Biochemist: How does a nanobody grip a surface where positive charges sit beside greasy side chains? That is the problem at this site on the (2Fe-2S) ferredoxin domain-containing protein from Morganella morganii.

The target is: MYLPGGDSAADAKQAGDVMTELEKQSNSREPKAESNPNWEKTPPYRYHLFFCMGPRCVCRGAKSLLMQLRHQLVVRNLFENENGVLLTRSHCQYPCNQGPLVTVYPDNLWYRLTTPEEIHLFVSEQIEQGRVVPSLLADHK

The starting nanobody is: QVQLVESGGGLVQAGGSLRLSCAASGSISSFEYAGWYRQAPGKQRELVAAILSSGEIYYADSVKGRFTLSRDNAKNTVYLQMNSLKPEDTAVYYCNVDDDEEYWGQGTQVTVSS

Co-folded model of the target and the binder:
């Protein structure tokens, strides 16, 4: 699974020479913004998920869990289609101490997903079946 | 800093073949998450094919049986072999790699004429 919104880099030569040259040039400009694709439309989805990648969620394993979530969505054919998910990496969504947080729209549900087993349950119940999993909801209010 | 260089796009007749390459430069340990997206003007982007963390390869339904994704970790390169091309495959194809950070190529145009 691949999420848009990341940065990409342009042309390269030999790896060693390219790295040295790019390191010298990195101080002059913000080249990353010009290398991102110009996506014209959002992909199709039933749920828009915002997965917190703020610093505290990252310290609690958010990157590994995001990769596992993406994997399960793709293999179950629930990624970027009418029955599935648009998955967006977000900055802090508060409350960070309950993270890693995932918010689900349009339903406005706030989940705390901390293990691969919780990811599996979340995908099986919330995404596939449309059923809320109360034991995984964050206490955000 | 990782840079992705796409190649292999171009103009081809319907029924023809093209092979896209995406070579990564810089410090990349492996292509654990790598693949190809495409977008035609005015259309939503589409994940075309990807190598997943399990080593499994995903293909969009629209390309199954016609496209083959492969990788060569020794060369830090991902390939998309596109056979039996159709006009609806016309798009800009983007290489995407998600290792420590998410990286994108600048895109390579594929145009399939009828």
């Amino acid at each position: 699974m691949y999420l848009p919104g990341g940065d990409s880099a342009a042309d390269a030569k030999q790896a060693g020479d390219v790295m040295t040259e790019l390191e010298k040039q990195s101080n002059s400009r913000e080249p990353k913004a010009e290398s991102n694709p110009n996506w014209e439309k959002t992909p199709p989805y039933r749920y828009h998920l915002f997965f917190c990648m703020g610093p505290r969620c990252v310290c609690r394993g958010a990157k590994s869990l995001l990769m596992q979530l993406r994997h399960q969505l793709v293999v179950r054919n629930l990624f970027e289609n009418e029955n599935g998910v648009l998955l967006t990496r977000s900055h802090c969504q508060y409350p960070c101490n309950q993270g890693p947080l995932v918010t689900v729209y349009p339903d406005n549900l706030w989940y705390r997903l901390t293990t691969p087993e919780e990811i599996h349950l979340f995908v099986s119940e919330q995404i596939e079946q449309g059923r809320v999993v109360p034991s995984l909801l964050a206490d955000h209010k | 800093q990782v840079q992705l260089v796409e190649s292999g796009g171009g103009l081809v007749q319907a029924g023809g073949s093209l092979r896209l390459s995406c070579a990564a430069s810089g410090s990349i340990s492996s292509f654990e998450y790598a693949g190809w997206y495409r977008q035609a003007p005015g259309k939503q982007r589409e994940l075309v094919a990807a190598i997943l963390s399990s080593g499994e390869i995903y293909y969009a339904d629209s390309v199954k049986g016609r496209f083959t994704l492969s990788r060569d970790n020794a060369k830090n390169t991902v390939y998309l072999q596109m056979n039996s091309l159709k006009p609806e495959d016309t798009a800009v194809y983007y290489c995407n790699v998600d290792d420590d950070e998410e990286y994108w190529g600048q895109g390579t145009q594929v145009t399939v004429s009828s």

Structural biologist: The structures and binding changes are all computer predictions rather than measurements. Numbering runs sequentially along each chain, without an antibody scheme. Initially, binder Tyr33, Leu52, Tyr58 and Asp98 face a helical target patch including Met67, Arg70, His71 and Val74, while the binder's framework meets the target loop around Trp39.

Biochemist: What does the substitution Y33L do in CDR1?

Structural biologist: This variant is expected to be a weaker binder. Tyr33 rests against target Met67 and Arg70, whereas with leucine the binder cannot be placed reliably. A broad ring may cover those long side chains better.

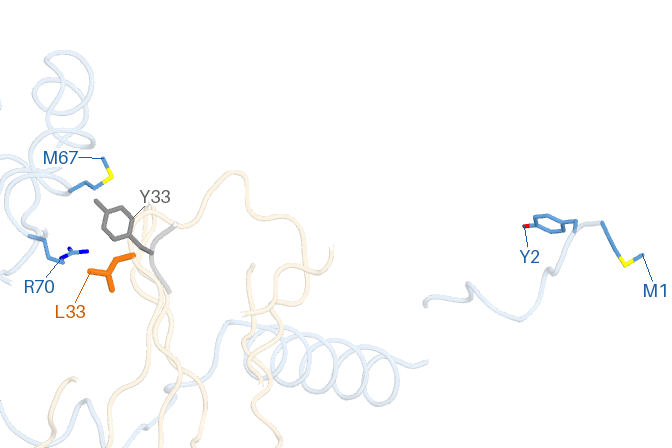
Y33L near target Met67 and Arg70, with the old side chain gray, the new one orange and target residues blue. Throughout, dashed lines are the polar contacts of just the one model drawn; only those that persist from model to model count as bonds in the text.

Biochemist: And Y103K, in CDR3?

Structural biologist: It comes out far behind in the prediction. Binder Tyr103 has no persistent target contact, yet lysine leaves the binding orientation uncertain. The contacts don't explain why.

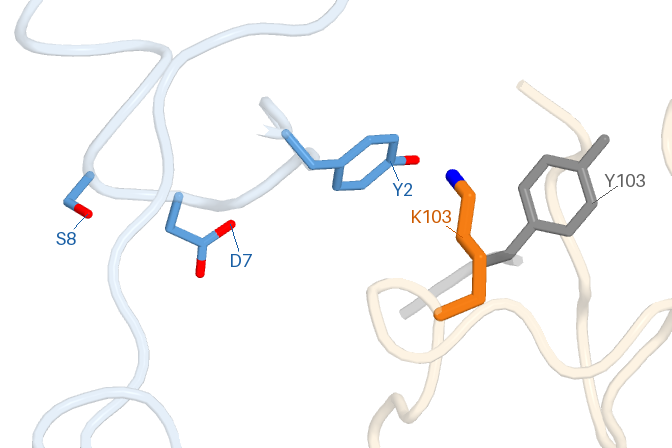
Y103K, with target Tyr2, Asp7 and Ser8.

Biochemist: What about V97P in the same loop?

Structural biologist: A much weaker binder is expected. Binder Val97 has no steady partner on the target, and the variant has no dependable placement. Proline restricts the backbone and removes an amide hydrogen, so it might distort the base of CDR3.

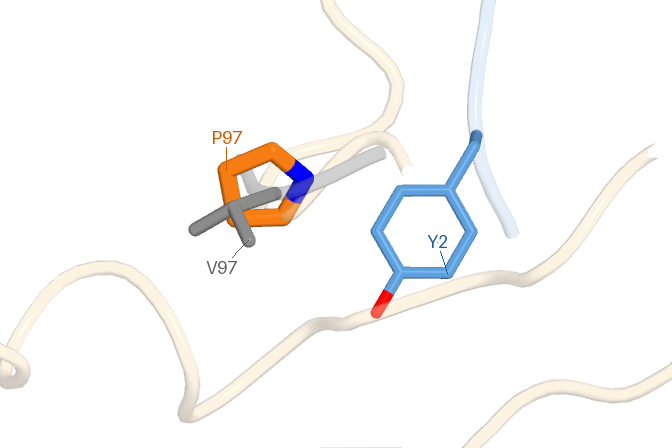
V97P laid onto the earlier design's pose, with target Tyr2.

Biochemist: How does N96G fare next door?

Structural biologist: It falls behind in the prediction, so the starting design remains the incumbent, our best so far. Binder Asn96 also lacks a lasting target contact, and with glycine the complex is uncertain. Extra loop flexibility is a possible cause.

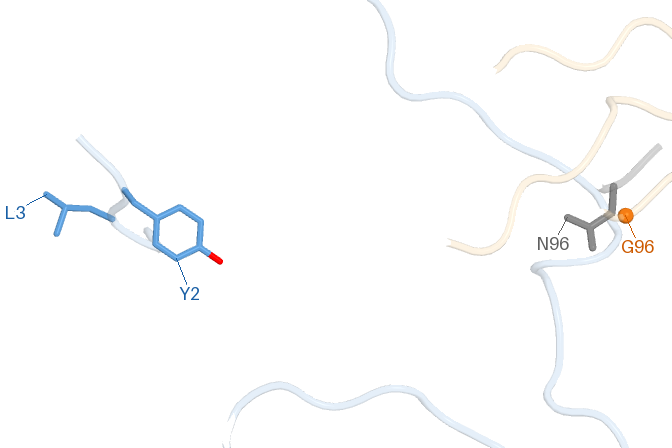
N96G, with target Tyr2 and Leu3.

Biochemist: What happens with Y33W?

Structural biologist: This is expected to be a much stronger binder, and it becomes the incumbent. Tyrosine lay against target Met67 and Arg70; tryptophan lies against Arg70 and Val74. The binder shifts, its Asp98 gaining a salt bridge to target Lys63 and its Glu102 both touching and pairing with target Arg89. The larger ring seems to favor a position that also aligns these charges.

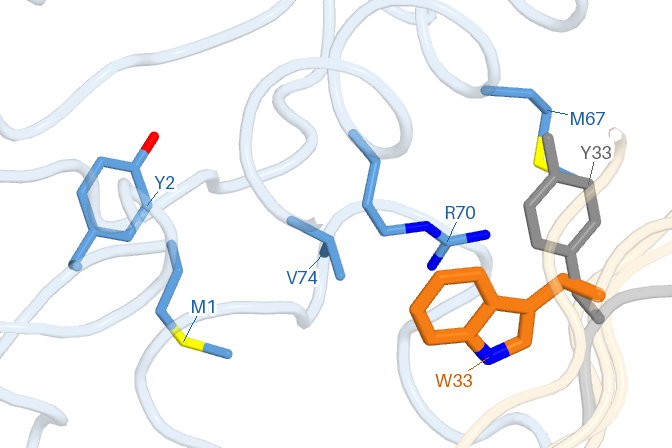
Y33W, with target Met67, Arg70 and Val74.

Biochemist: With Trp33 carried forward, what does Y58I do in CDR2?

Structural biologist: The prediction puts it far behind. Either side chain meets target Val74, but binder Leu52 loses its own contact there. Binder Asp100 replaces Asp98 in pairing with target Lys63, and binder Glu102 loses its packing against target Arg89. Tyrosine's shape may help seat the wider interface.

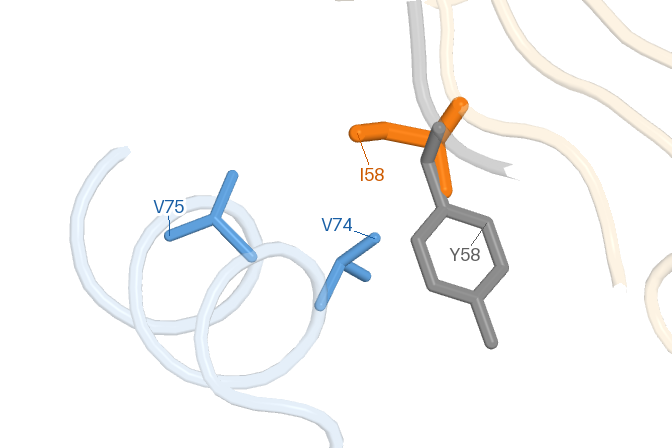
Y58I, with target Val74 and Val75.

Biochemist: And L52Y, also in CDR2?

Structural biologist: Expect a weaker binder. Leucine touches target His71 and Val74; tyrosine touches Met67 and His71 and hydrogen-bonds to Arg70. The binder moves and gains other hydrogen bonds, but its Trp33 leaves target Val74 and its Gln39 leaves target Glu40. The new polar contacts apparently don't repay those losses.

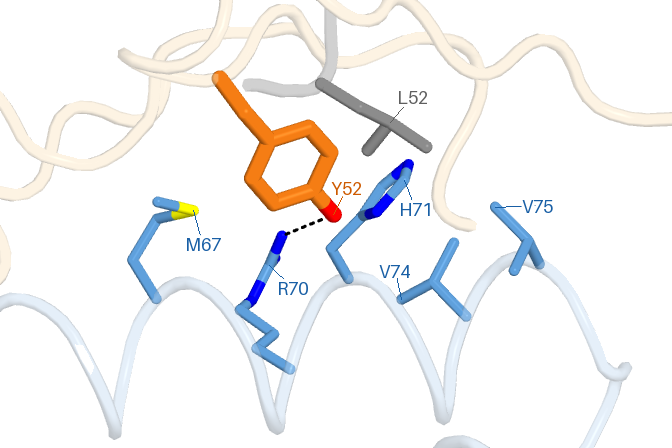
L52Y, with target Met67, Arg70, His71 and Val74.

Biochemist: What about W33D?

Structural biologist: It comes out far behind the incumbent in the prediction. The ring covering target Arg70 and Val74 is gone, and no reliable arrangement emerges. An acid near arginine sounds attractive, but aspartate probably offers too little nonpolar surface.

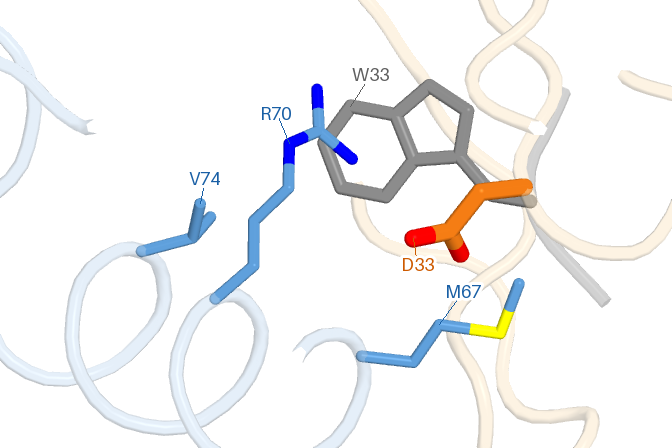
W33D, with target Met67, Arg70 and Val74.

Biochemist: How does E102A do in CDR3?

Structural biologist: It is expected to bind more weakly. Glutamate lies against target Arg89 and forms a salt bridge with it, while alanine only grazes it. Binder Gln39 also loses its hydrogen bond to the target Glu40 backbone, and other polar contacts rearrange. The missing charge is a likely cause.

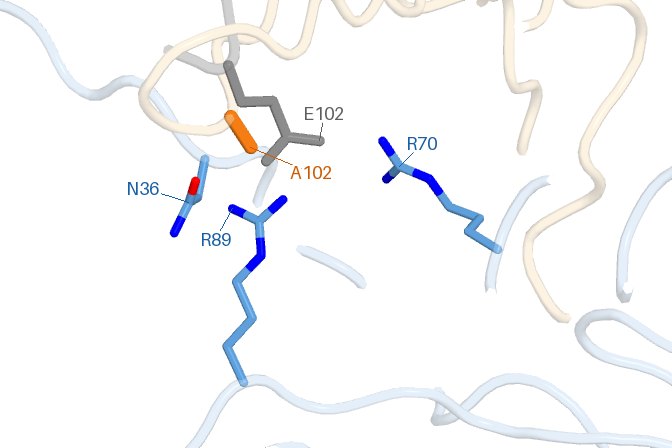
E102A, with target Asn36, Arg70 and Arg89.

Biochemist: And E102M?

Structural biologist: That variant lands far behind in the prediction, so Glu102 stays. Methionine merely brushes target Arg70 and Arg89, and binder Gln39 and Gly42 lose their hold on target Glu40. Together with alanine, this suggests that length cannot replace the carboxylate.

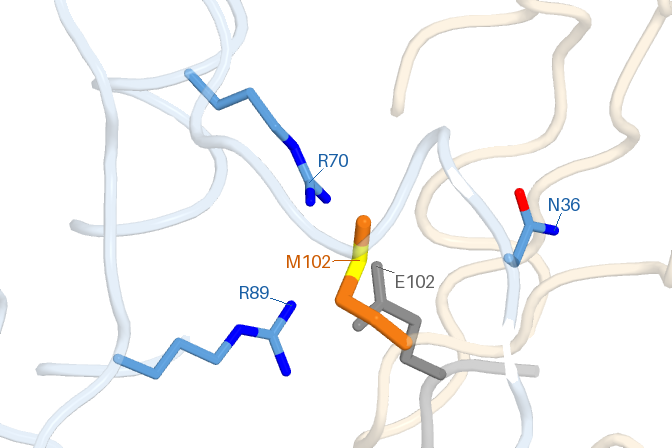
E102M, with target Asn36, Arg70 and Arg89.

Biochemist: What do D99S and D100E do together in CDR3?

Structural biologist: The pair comes out ahead in the prediction, and both enter the incumbent. Binder Asp99 made a backbone hydrogen bond to target Lys63, whereas Ser99 just skims target Met67. Either acid at binder position 100 scarcely reaches Lys63. Binder Asp98 gains packing against target Arg70, so the loop may settle better, but neither substitution can be credited alone.

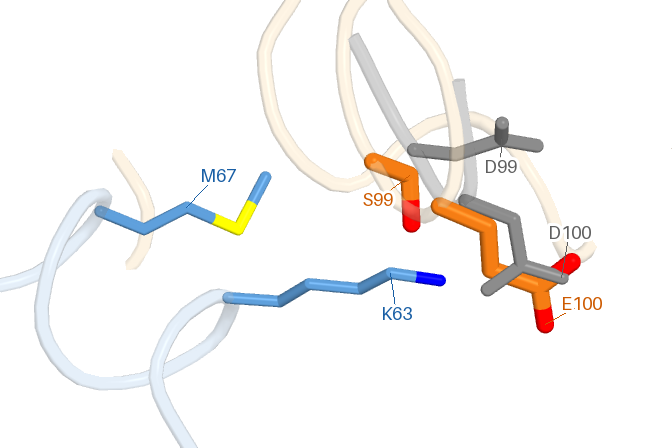
D99S and D100E, with the old binder laid onto the new pose and target Lys63 and Met67 shown.

Biochemist: What about S53A in CDR2?

Structural biologist: It is about level in the prediction, and the incumbent keeps serine. Ser53 makes only glancing contact with target His71, and alanine has no regular partner, so the hydroxyl seems to contribute little.

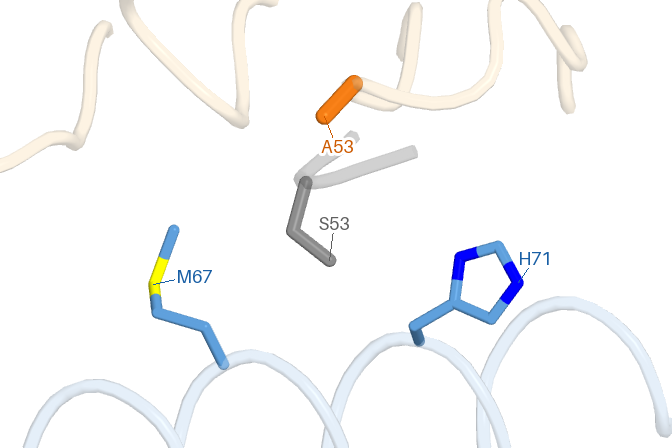
S53A, with target Met67 and His71.

Biochemist: How does L52E fare?

Structural biologist: It is expected to be a much weaker binder. Glutamate touches and hydrogen-bonds to target His71 but gives up leucine's contact with Val74. Binder Asp98 also loses its packing against target Arg70. A charge probably suits this partly greasy patch poorly.

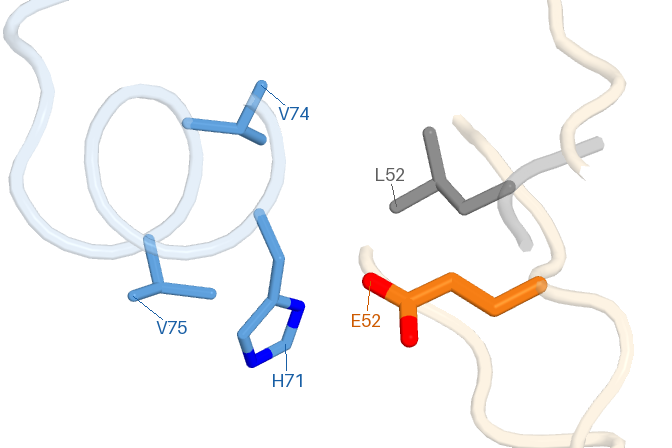
L52E, with target His71, Val74 and Val75.

Biochemist: And L52W?

Structural biologist: This one comes out ahead in the prediction and becomes the incumbent. Tryptophan keeps leucine's contacts with target His71 and Val74 and extends to Val75. Binder Glu56 now touches and hydrogen-bonds to His71, although binder Glu102 loses its packing against target Arg89. Covering the valines may be what distinguishes tryptophan from tyrosine and glutamate.

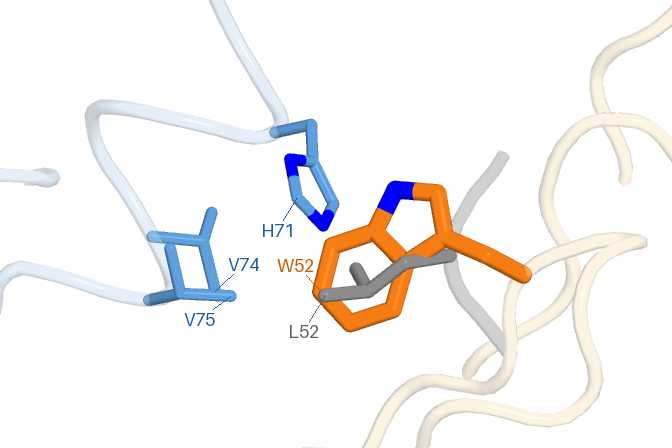
L52W, with target His71, Val74 and Val75.

Biochemist: What happens with W33F and W52L together?

Structural biologist: A much weaker binder is predicted, so both tryptophans stay. Phe33 keeps target Arg70 but loses Val74, while Leu52 keeps target His71 but loses both valines. Leucine at 52 already trailed tryptophan, and the larger drop here suggests that phenylalanine adds a cost, though it never appears as a single substitution.

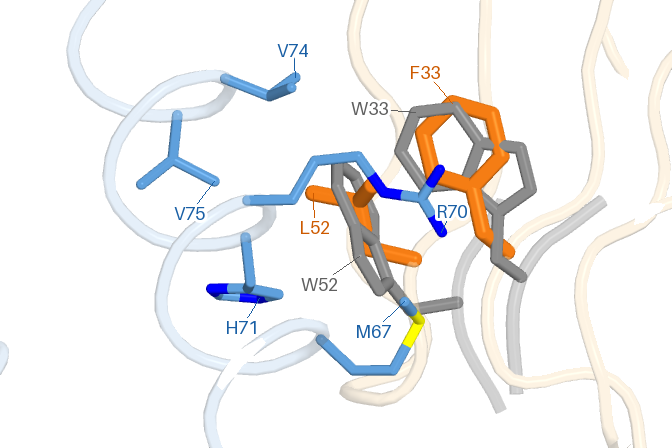
W33F and W52L, with target Arg70, His71, Val74 and Val75.

Biochemist: Which design is best overall?

Structural biologist: The one carrying Y33W, L52W, D99S and D100E. It is expected to be a much stronger binder than the start, and its interface is modelled with confidence.

Its sequence is: QVQLVESGGGLVQAGGSLRLSCAASGSISSFEWAGWYRQAPGKQRELVAAIWSSGEIYYADSVKGRFTLSRDNAKNTVYLQMNSLKPEDTAVYYCNVDSEEEYWGQGTQVTVSS

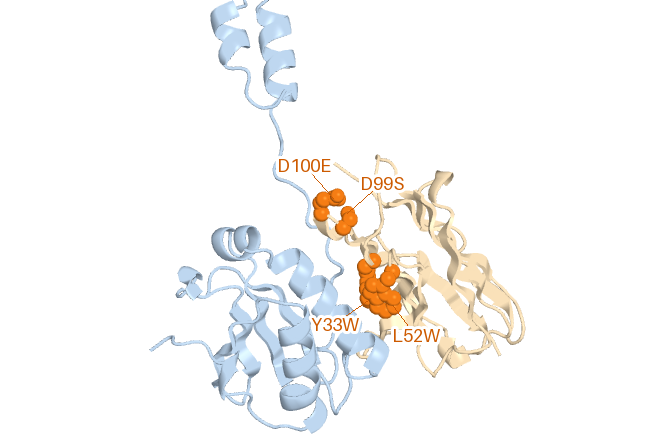
The final complex, with the target pale blue, the binder pale orange and side chains that differ from the start as orange spheres.

Biochemist: So what does this target want from a binder?

Structural biologist: The predictions favor broad aromatic cover around target Val74. Binder Trp33 spans Arg70 and Val74, binder Trp52 spans His71, Val74 and Val75, and binder Tyr58 also meets Val74. Alongside, they favor acids: binder Asp98 pairs with target Lys63, Arg70 and Arg89, and binder Glu102 with Arg89. Ser99 and Glu100 are favored as a pair.

The binder's framework, including Gln39, Gln44, Arg45, Tyr94 and Trp104, holds the target loop around Trp39. Those residues and Asp98 are never varied, so their importance rests on modelled contacts alone.

The predictions argue against smaller or acidic side chains at binder positions 33 and 52, isoleucine at 58, and removing the charge at 102. They also urge care with binder Asn96, Val97 and Tyr103, where a substitution can be costly even though the original residue has no steady contact with the target.